Nanobody design against an ArnR1-like winged helix-turn-helix protein

This site mixes exposed hydrophobic side chains with acidic, basic and hydroxyl-bearing ones, so a binder has to cover the greasy parts without stranding polar groups. The target is an ArnR1-like winged helix-turn-helix domain-containing protein from Candidatus Bathyarchaeota archaeon, and the binder is a nanobody. All structures and outcomes here are computed, not measured.

Target: MKLDFPSGRRGSLVITVTILRAARKGMLKTHLISSVSLSCEQFNRYLGFLKAKGFVEGYGRLYKTTEKGLELISEFESSPLTRSVLTT

Starting nanobody: QVQLVESGGGLVQAGGSLRLSCAASRRTGRIANMAWFRQAPGKEREFVAKINFLLDLITYGDSVKGRFTISRDKGKNTVYLQMDSLKPEDTAVYYCAAEARRRGGGGYTYDVYWGQGTQVTVSS

A model of the two together, with the target as the first chain:
């Protein structure tokens, strides 16, 4: 399943949720990058998307998942339609 | 209880366009997602497109990305699928699905509703 990024590139919903899970308590950018096995360039596209949509916010040097970001995690984990799409 | 009515299907030549509509006939709860799926004879149901009303997110299946566009009517529980550059392999019954979300049990409960389907046939 793919998401449309502001840059015109597309991203994985699975990777998006993985980043949001990692940032729930706040995390340095460098630690987030290592947690998802992406290049810095790929990661910056995801981070740009997440900030633009309000799913993550900067907090000093940390990035932290917002309440809206937590709802996206919940949708991914609990929505029957989203789960159905992931299995096909 | 929600009933979904698809419309806009039909016969079209390859390269043509169609626009499908799906309307909820009765409002109950808050619609969180509406989606299109399709099923061709002898094949499994395939995801086409989904729009999340709460998070403002749209997702497409790989086979239709760039050719199909999902949209909604603000203020209505109606979703549209604009299908451009149609190919014979797009021939299928197209199903609308809606997902209502409500609070319960310390979280959210989701109920899924399906339409009866509308036939799309793309001739070569």
């Amino acid at each position: 399943m793919k998401l449309d990024f502001p840059s015109g590139r597309r991203g994985s919903l699975v990777i998006t949720v993985t980043i949001l899970r990692a940032a729930r308590k706040g995390m340095l950018k460098t630690h987030l990058i290592s947690s998802v096995s992406l290049s810095c360039e790929q990661f910056n596209r995801y981070l740009g998307f997440l900030k633009a949509k309000g799913f993550v916010e900067g907090y000093g040097r940390l990035y932290k998942t917002t309440e809206k970001g937590l709802e996206l995690i919940s949708e991914f984990e609990s929505s029957p339609l989203t789960r159905s799409v992931l299995t096909t | 209880q929600v009933q979904l009515v698809e419309s806009g299907g039909g016969l079209v030549q390859a390269g043509g366009s169609l626009r499908l509509s799906c309307a909820a006939s009765r409002r109950t709860g808050r619609i969180a997602n509406m989606a299109w799926f399709r099923q061709a004879p002898g094949k499994e149901r395939e995801f086409v497109a989904k729009i999340n009303f709460l998070l403002d997110l749209i997702t497409y299946g790989d086979s239709v990305k760039g050719r199909f566009t999902i949209s909604r009517d603000k203020g209505k529980n109606t979703v549209y699928l604009q299908m451009d550059s149609l190919k014979p392999e797009d021939t299928a019954v197209y199903y609308c699905a809606a997902e209502a979300r409500r609070r319960g049990g310390g979280g959210y409960t989701y109920d899924v509703y399906w339409g009866q389907g509308t036939q799309v046939t793309v001739s070569s």

Numbering is sequential along each chain, not by an antibody scheme. Every change is to the binder and is made on the incumbent, the best design so far.

Round 1, N33→Y in CDR1, weakens predicted affinity. The asparagine only grazes target E75, S79 and L81, and the tyrosine variant has no reliable pose. A large ring may not fit there.

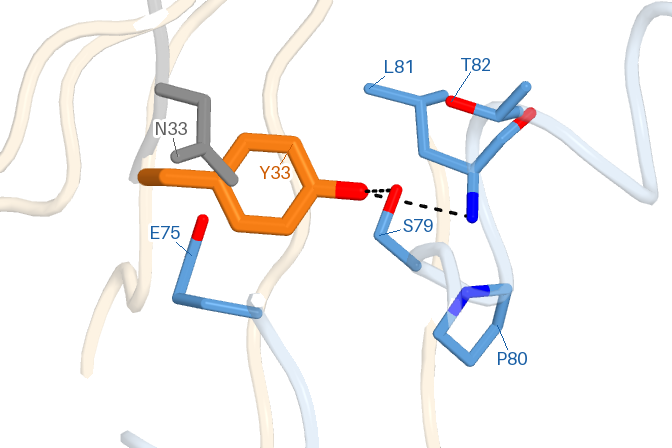
N33→Y near target E75, S79 and L81, with the old side chain gray, the new one orange and target residues blue. These views use one predicted model apiece and draw its polar contacts as dashes; the text counts only contacts that most of the models share.

In round 2, N33→S is predicted to be neutral for binding. Serine just brushes target L81. Binder F37 and W114 gain packing on target S84 and L81 respectively, while binder E99 stops packing on target S79. The amide seems dispensable, but the starting design stays.

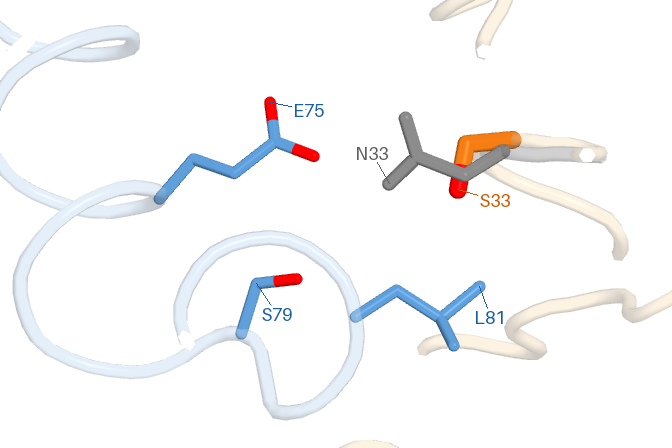
N33→S near target E75, S79 and L81.

Following Y110→V in CDR3, round 3 shows impaired binding in the prediction. The tyrosine lies against target S78, S79 and P80, and with valine no dependable pose emerges. A short, branched side chain probably cannot cover that stretch.

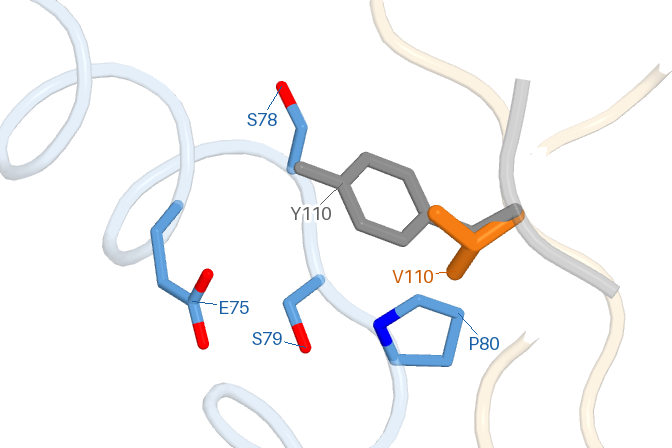
Y110→V laid onto the earlier pose, with target S78, S79 and P80.

Round 4, A32→S in CDR1, is predicted to bind more tightly and becomes the incumbent. Neither residue keeps steady contact with the target. However, binder N33 gains a hydrogen bond to target S79, and binder K50 and E99 gain packing on target T82 and P80 respectively. The effect looks indirect, perhaps through the loop's shape.

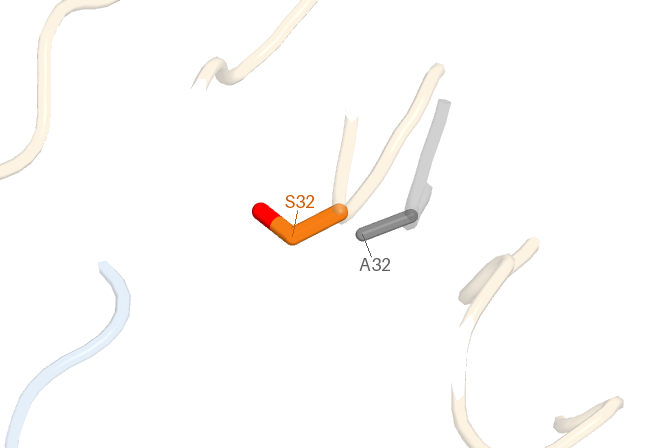
A32→S, with no target residue close enough to draw.

Y110→N, in round 5, sharply lowers predicted affinity. The ring's packing on target S78, S79 and P80 gives way to an uncertain pose, suggesting that a small polar group is no substitute.

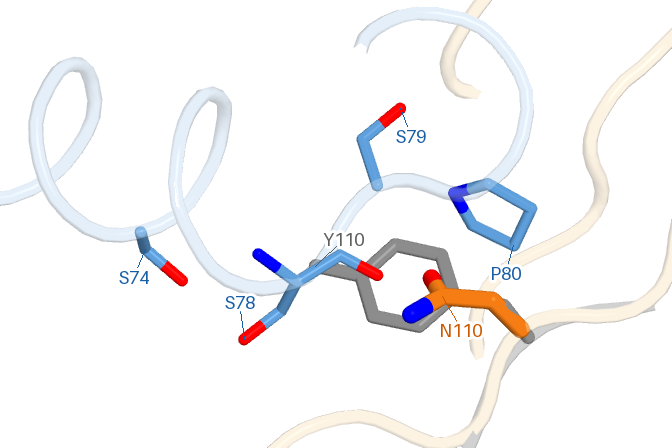
Y110→N laid onto the earlier pose, with target S78, S79 and P80.

Applied in round 6, Y110→H is predicted to be very detrimental. Histidine keeps a ring where tyrosine meets target S78 to P80, but a smaller, more polar one, and the complex cannot be placed reliably.

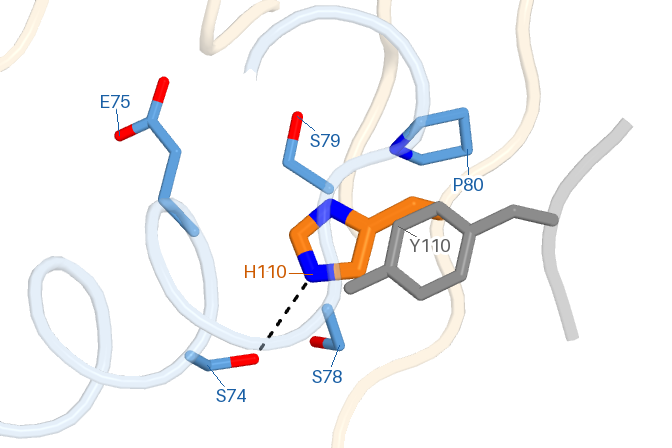
Y110→H near target S78, S79 and P80.

After V112→T in CDR3, round 7 shows about the same modelled binding, so valine stays. Valine packs on target P80 and L81, whereas the similarly shaped but more polar threonine makes no lasting contact. Binder A97 also loses target L81, and binder E99 loses target P80. New contacts may compensate: binder F37 reaches target V85, and binder K65 forms a salt bridge with target D4.

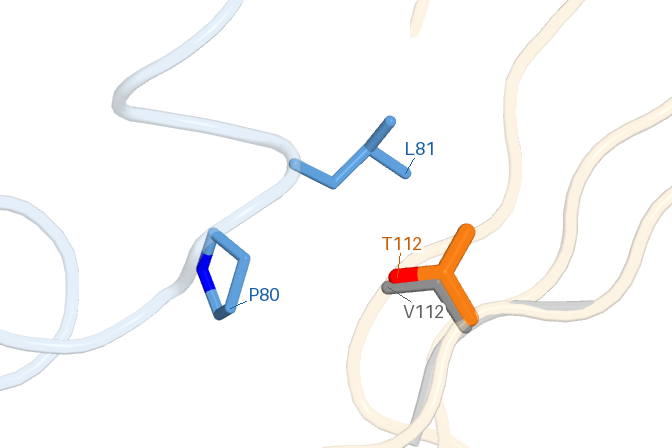
V112→T beside target P80 and L81.

Round 8, Y110→W, is expected to be far looser than the incumbent. Tryptophan offers more aromatic surface for target S78 to P80, yet yields no trustworthy pose. With both smaller and larger replacements faring poorly, the site appears to suit tyrosine's particular shape.

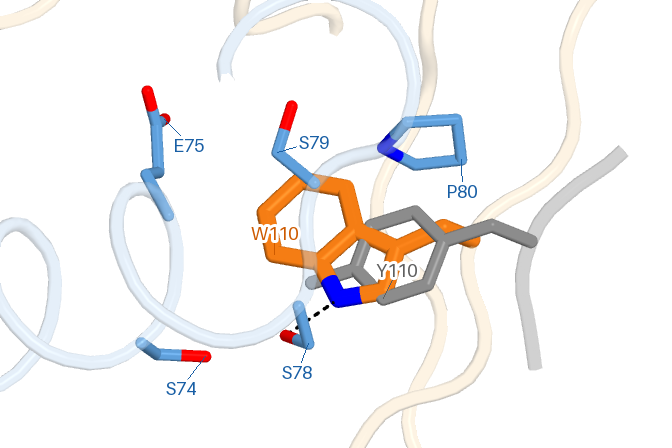
Y110→W near target S78, S79 and P80.

In round 9, R101→N/Y110→Q greatly weakens predicted affinity. The pair removes both the charge behind CDR3's salt bridge to target E71 and the ring on target S78 to P80, and the pose becomes uncertain. The cost cannot be divided between them.

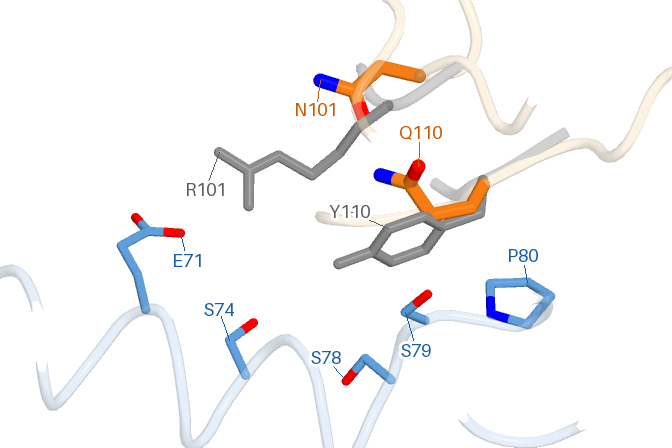
R101→N/Y110→Q laid onto the earlier pose, with target E71, S78, S79 and P80.

N33→K/R101→D, in round 10, is predicted to harm binding. In the incumbent, N33 hydrogen-bonds to target E75 and S79 and packs on target L81, while R101 pairs with target E71. The variant has no settled pose. Lysine may be too long, or aspartate repelled by target E71.

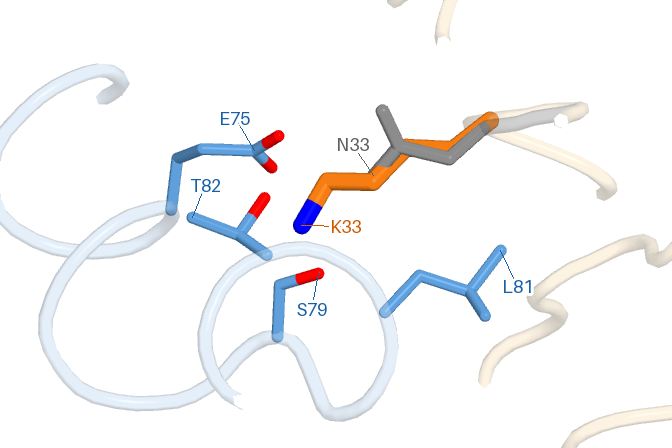
N33→K laid onto the earlier pose, with target E75, S79 and L81.

Following N33→S/L55→F, round 11 shows much stronger predicted binding and becomes the incumbent. Serine gives up the asparagine's hydrogen bonds. In CDR2, leucine packs on target E71, L72 and E75; phenylalanine keeps these and adds target K68 and the target's own F55. The pose shifts, bringing binder A35 onto target L81 and binder F37 onto target S84 and V85, while binder K50 loses its salt bridge to target E75.

The broader ring plausibly fills this patch better, and N33→S was neutral on the starting design. Still, L55→F is never tested alone, so the gain belongs to the pair.

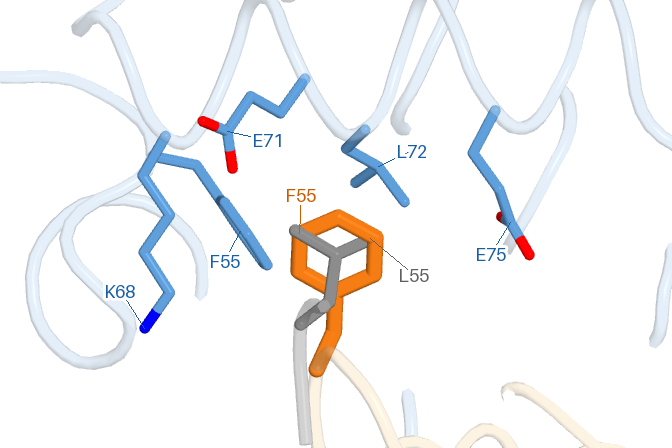
L55→F among target F55, K68, E71, L72 and E75.

Round 12, S33→D, is predicted to be looser than the incumbent. Serine scarcely meets target E75 and L81, whereas aspartate puts a negative charge near that glutamate, which probably repels it. Binder R101 and Y110 gain polar contacts with target E75, but the hydrogen bonds from binder N52 to target E75 and binder K50 to target T82 disappear.

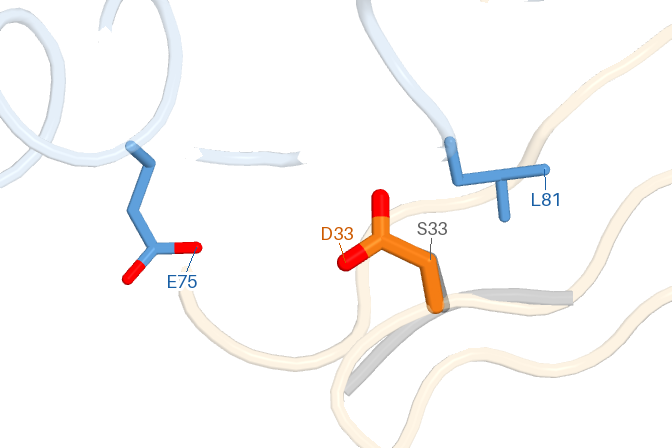
S33→D near target E75 and L81.

D56→F/E99→T, in round 13, cuts predicted affinity steeply. In CDR2, D56 only skims target K53, while phenylalanine engages target M1 and K2. In CDR3, threonine removes a like charge near target E75 and packs on target P80 and L81, but lacks the glutamate's hydrogen bonds to target S79 and the L81 backbone. The pose shifts, and binder A35 and F37 lose packing along target L81, S84 and V85. Either change could be responsible.

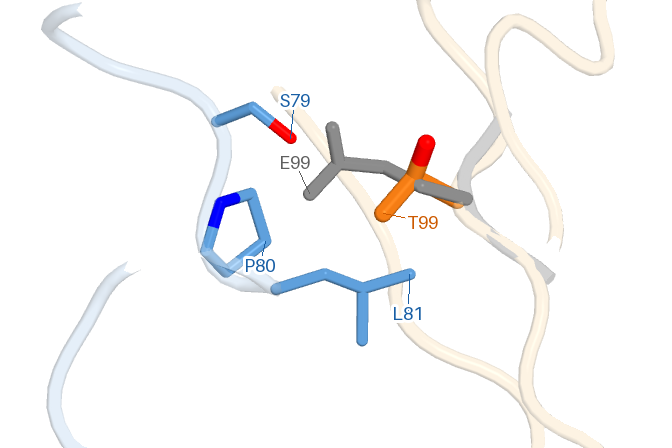
E99→T with the old binder laid onto the new pose, beside target S79, P80 and L81.

Applied in round 14, D56→V/L57→Y is predicted to be strongly detrimental. Valine finds no steady partner. L57 packs on target F49, F55 and L72, but tyrosine contacts target F5 and L13 instead. Binder F47 also loses a backbone hydrogen bond to target T88. Leaving leucine's hydrophobic cluster may be costly, though the changes are not separated.

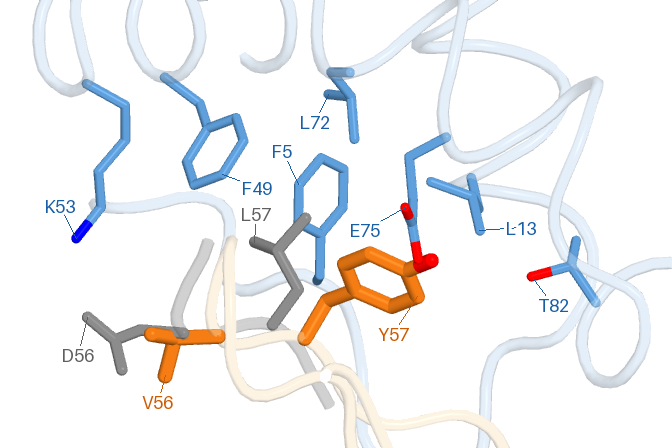
D56→V/L57→Y with target F5, L13, F49, K53 and L72.

After K50→Y/F55→I in CDR2, round 15 shows badly impaired binding in the prediction. Tyrosine preserves lysine's packing on target L81 and V85 and its hydrogen bond to target T82. Isoleucine keeps target F55 and L72 but loses target K68, E71 and E75. The pose shifts and binder F47 loses its hydrogen bonds to target T88. Reduced coverage at 55 and added bulk at 50 are both plausible causes.

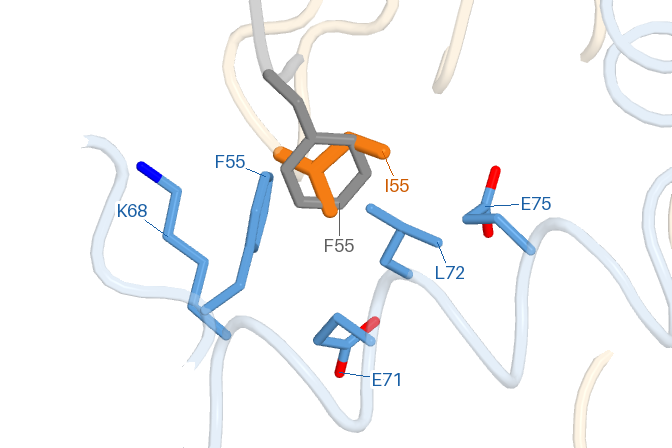
F55→I among target F55, K68, E71, L72 and E75.

Round 16, F55→E, is expected to be far looser than the incumbent. Glutamate forms a salt bridge with target K68 and a backbone hydrogen bond to target K53, but abandons the ring's packing on target E71, L72 and E75. The new polar contacts apparently cannot repay the lost hydrophobic cover.

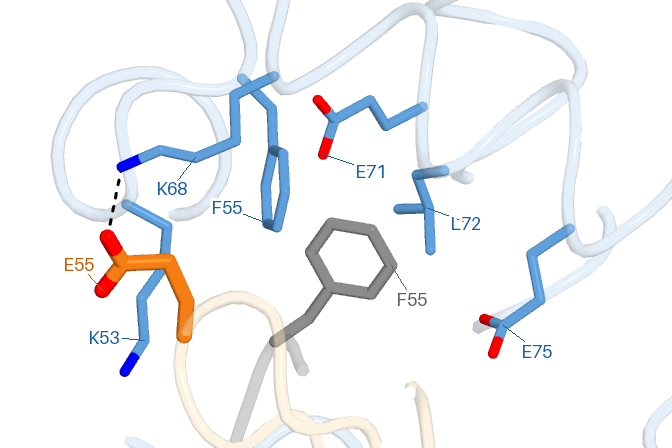
F55→E among target K53, F55, K68, E71, L72 and E75.

The best design is the round 11 incumbent, carrying A32→S/N33→S/L55→F. It is predicted to bind far better than the start, with moderate confidence in the modelled interface.

Final nanobody: QVQLVESGGGLVQAGGSLRLSCAASRRTGRISSMAWFRQAPGKEREFVAKINFLFDLITYGDSVKGRFTISRDKGKNTVYLQMDSLKPEDTAVYYCAAEARRRGGGGYTYDVYWGQGTQVTVSS

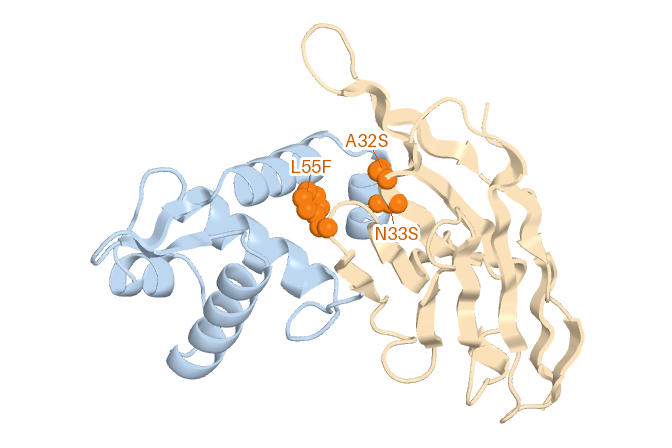
The final complex, with the target pale blue, the binder pale orange and side chains that differ from the start as orange spheres.

For this target, the predictions favor covering two hydrophobic patches. Binder F55 and L57 cover the one around target F55 and L72, with phenylalanine at 55 in the best design. Binder A35, F37, F47, K50 and V112 cover target P80, L81 and V85, although 112 tolerates threonine. Beside them, target S78 and P80 call specifically for tyrosine at binder 110.

Hydrogen bonds run from binder K50 to target T82, N52 to target E75, and E99 to target S79 and the L81 backbone, though none is tested in isolation. The predictions also favor serine at binder 32 and a small, uncharged residue at 33. They argue against bulk or negative charge at 33, replacing Y110, and trading the ring at 55 for a salt bridge.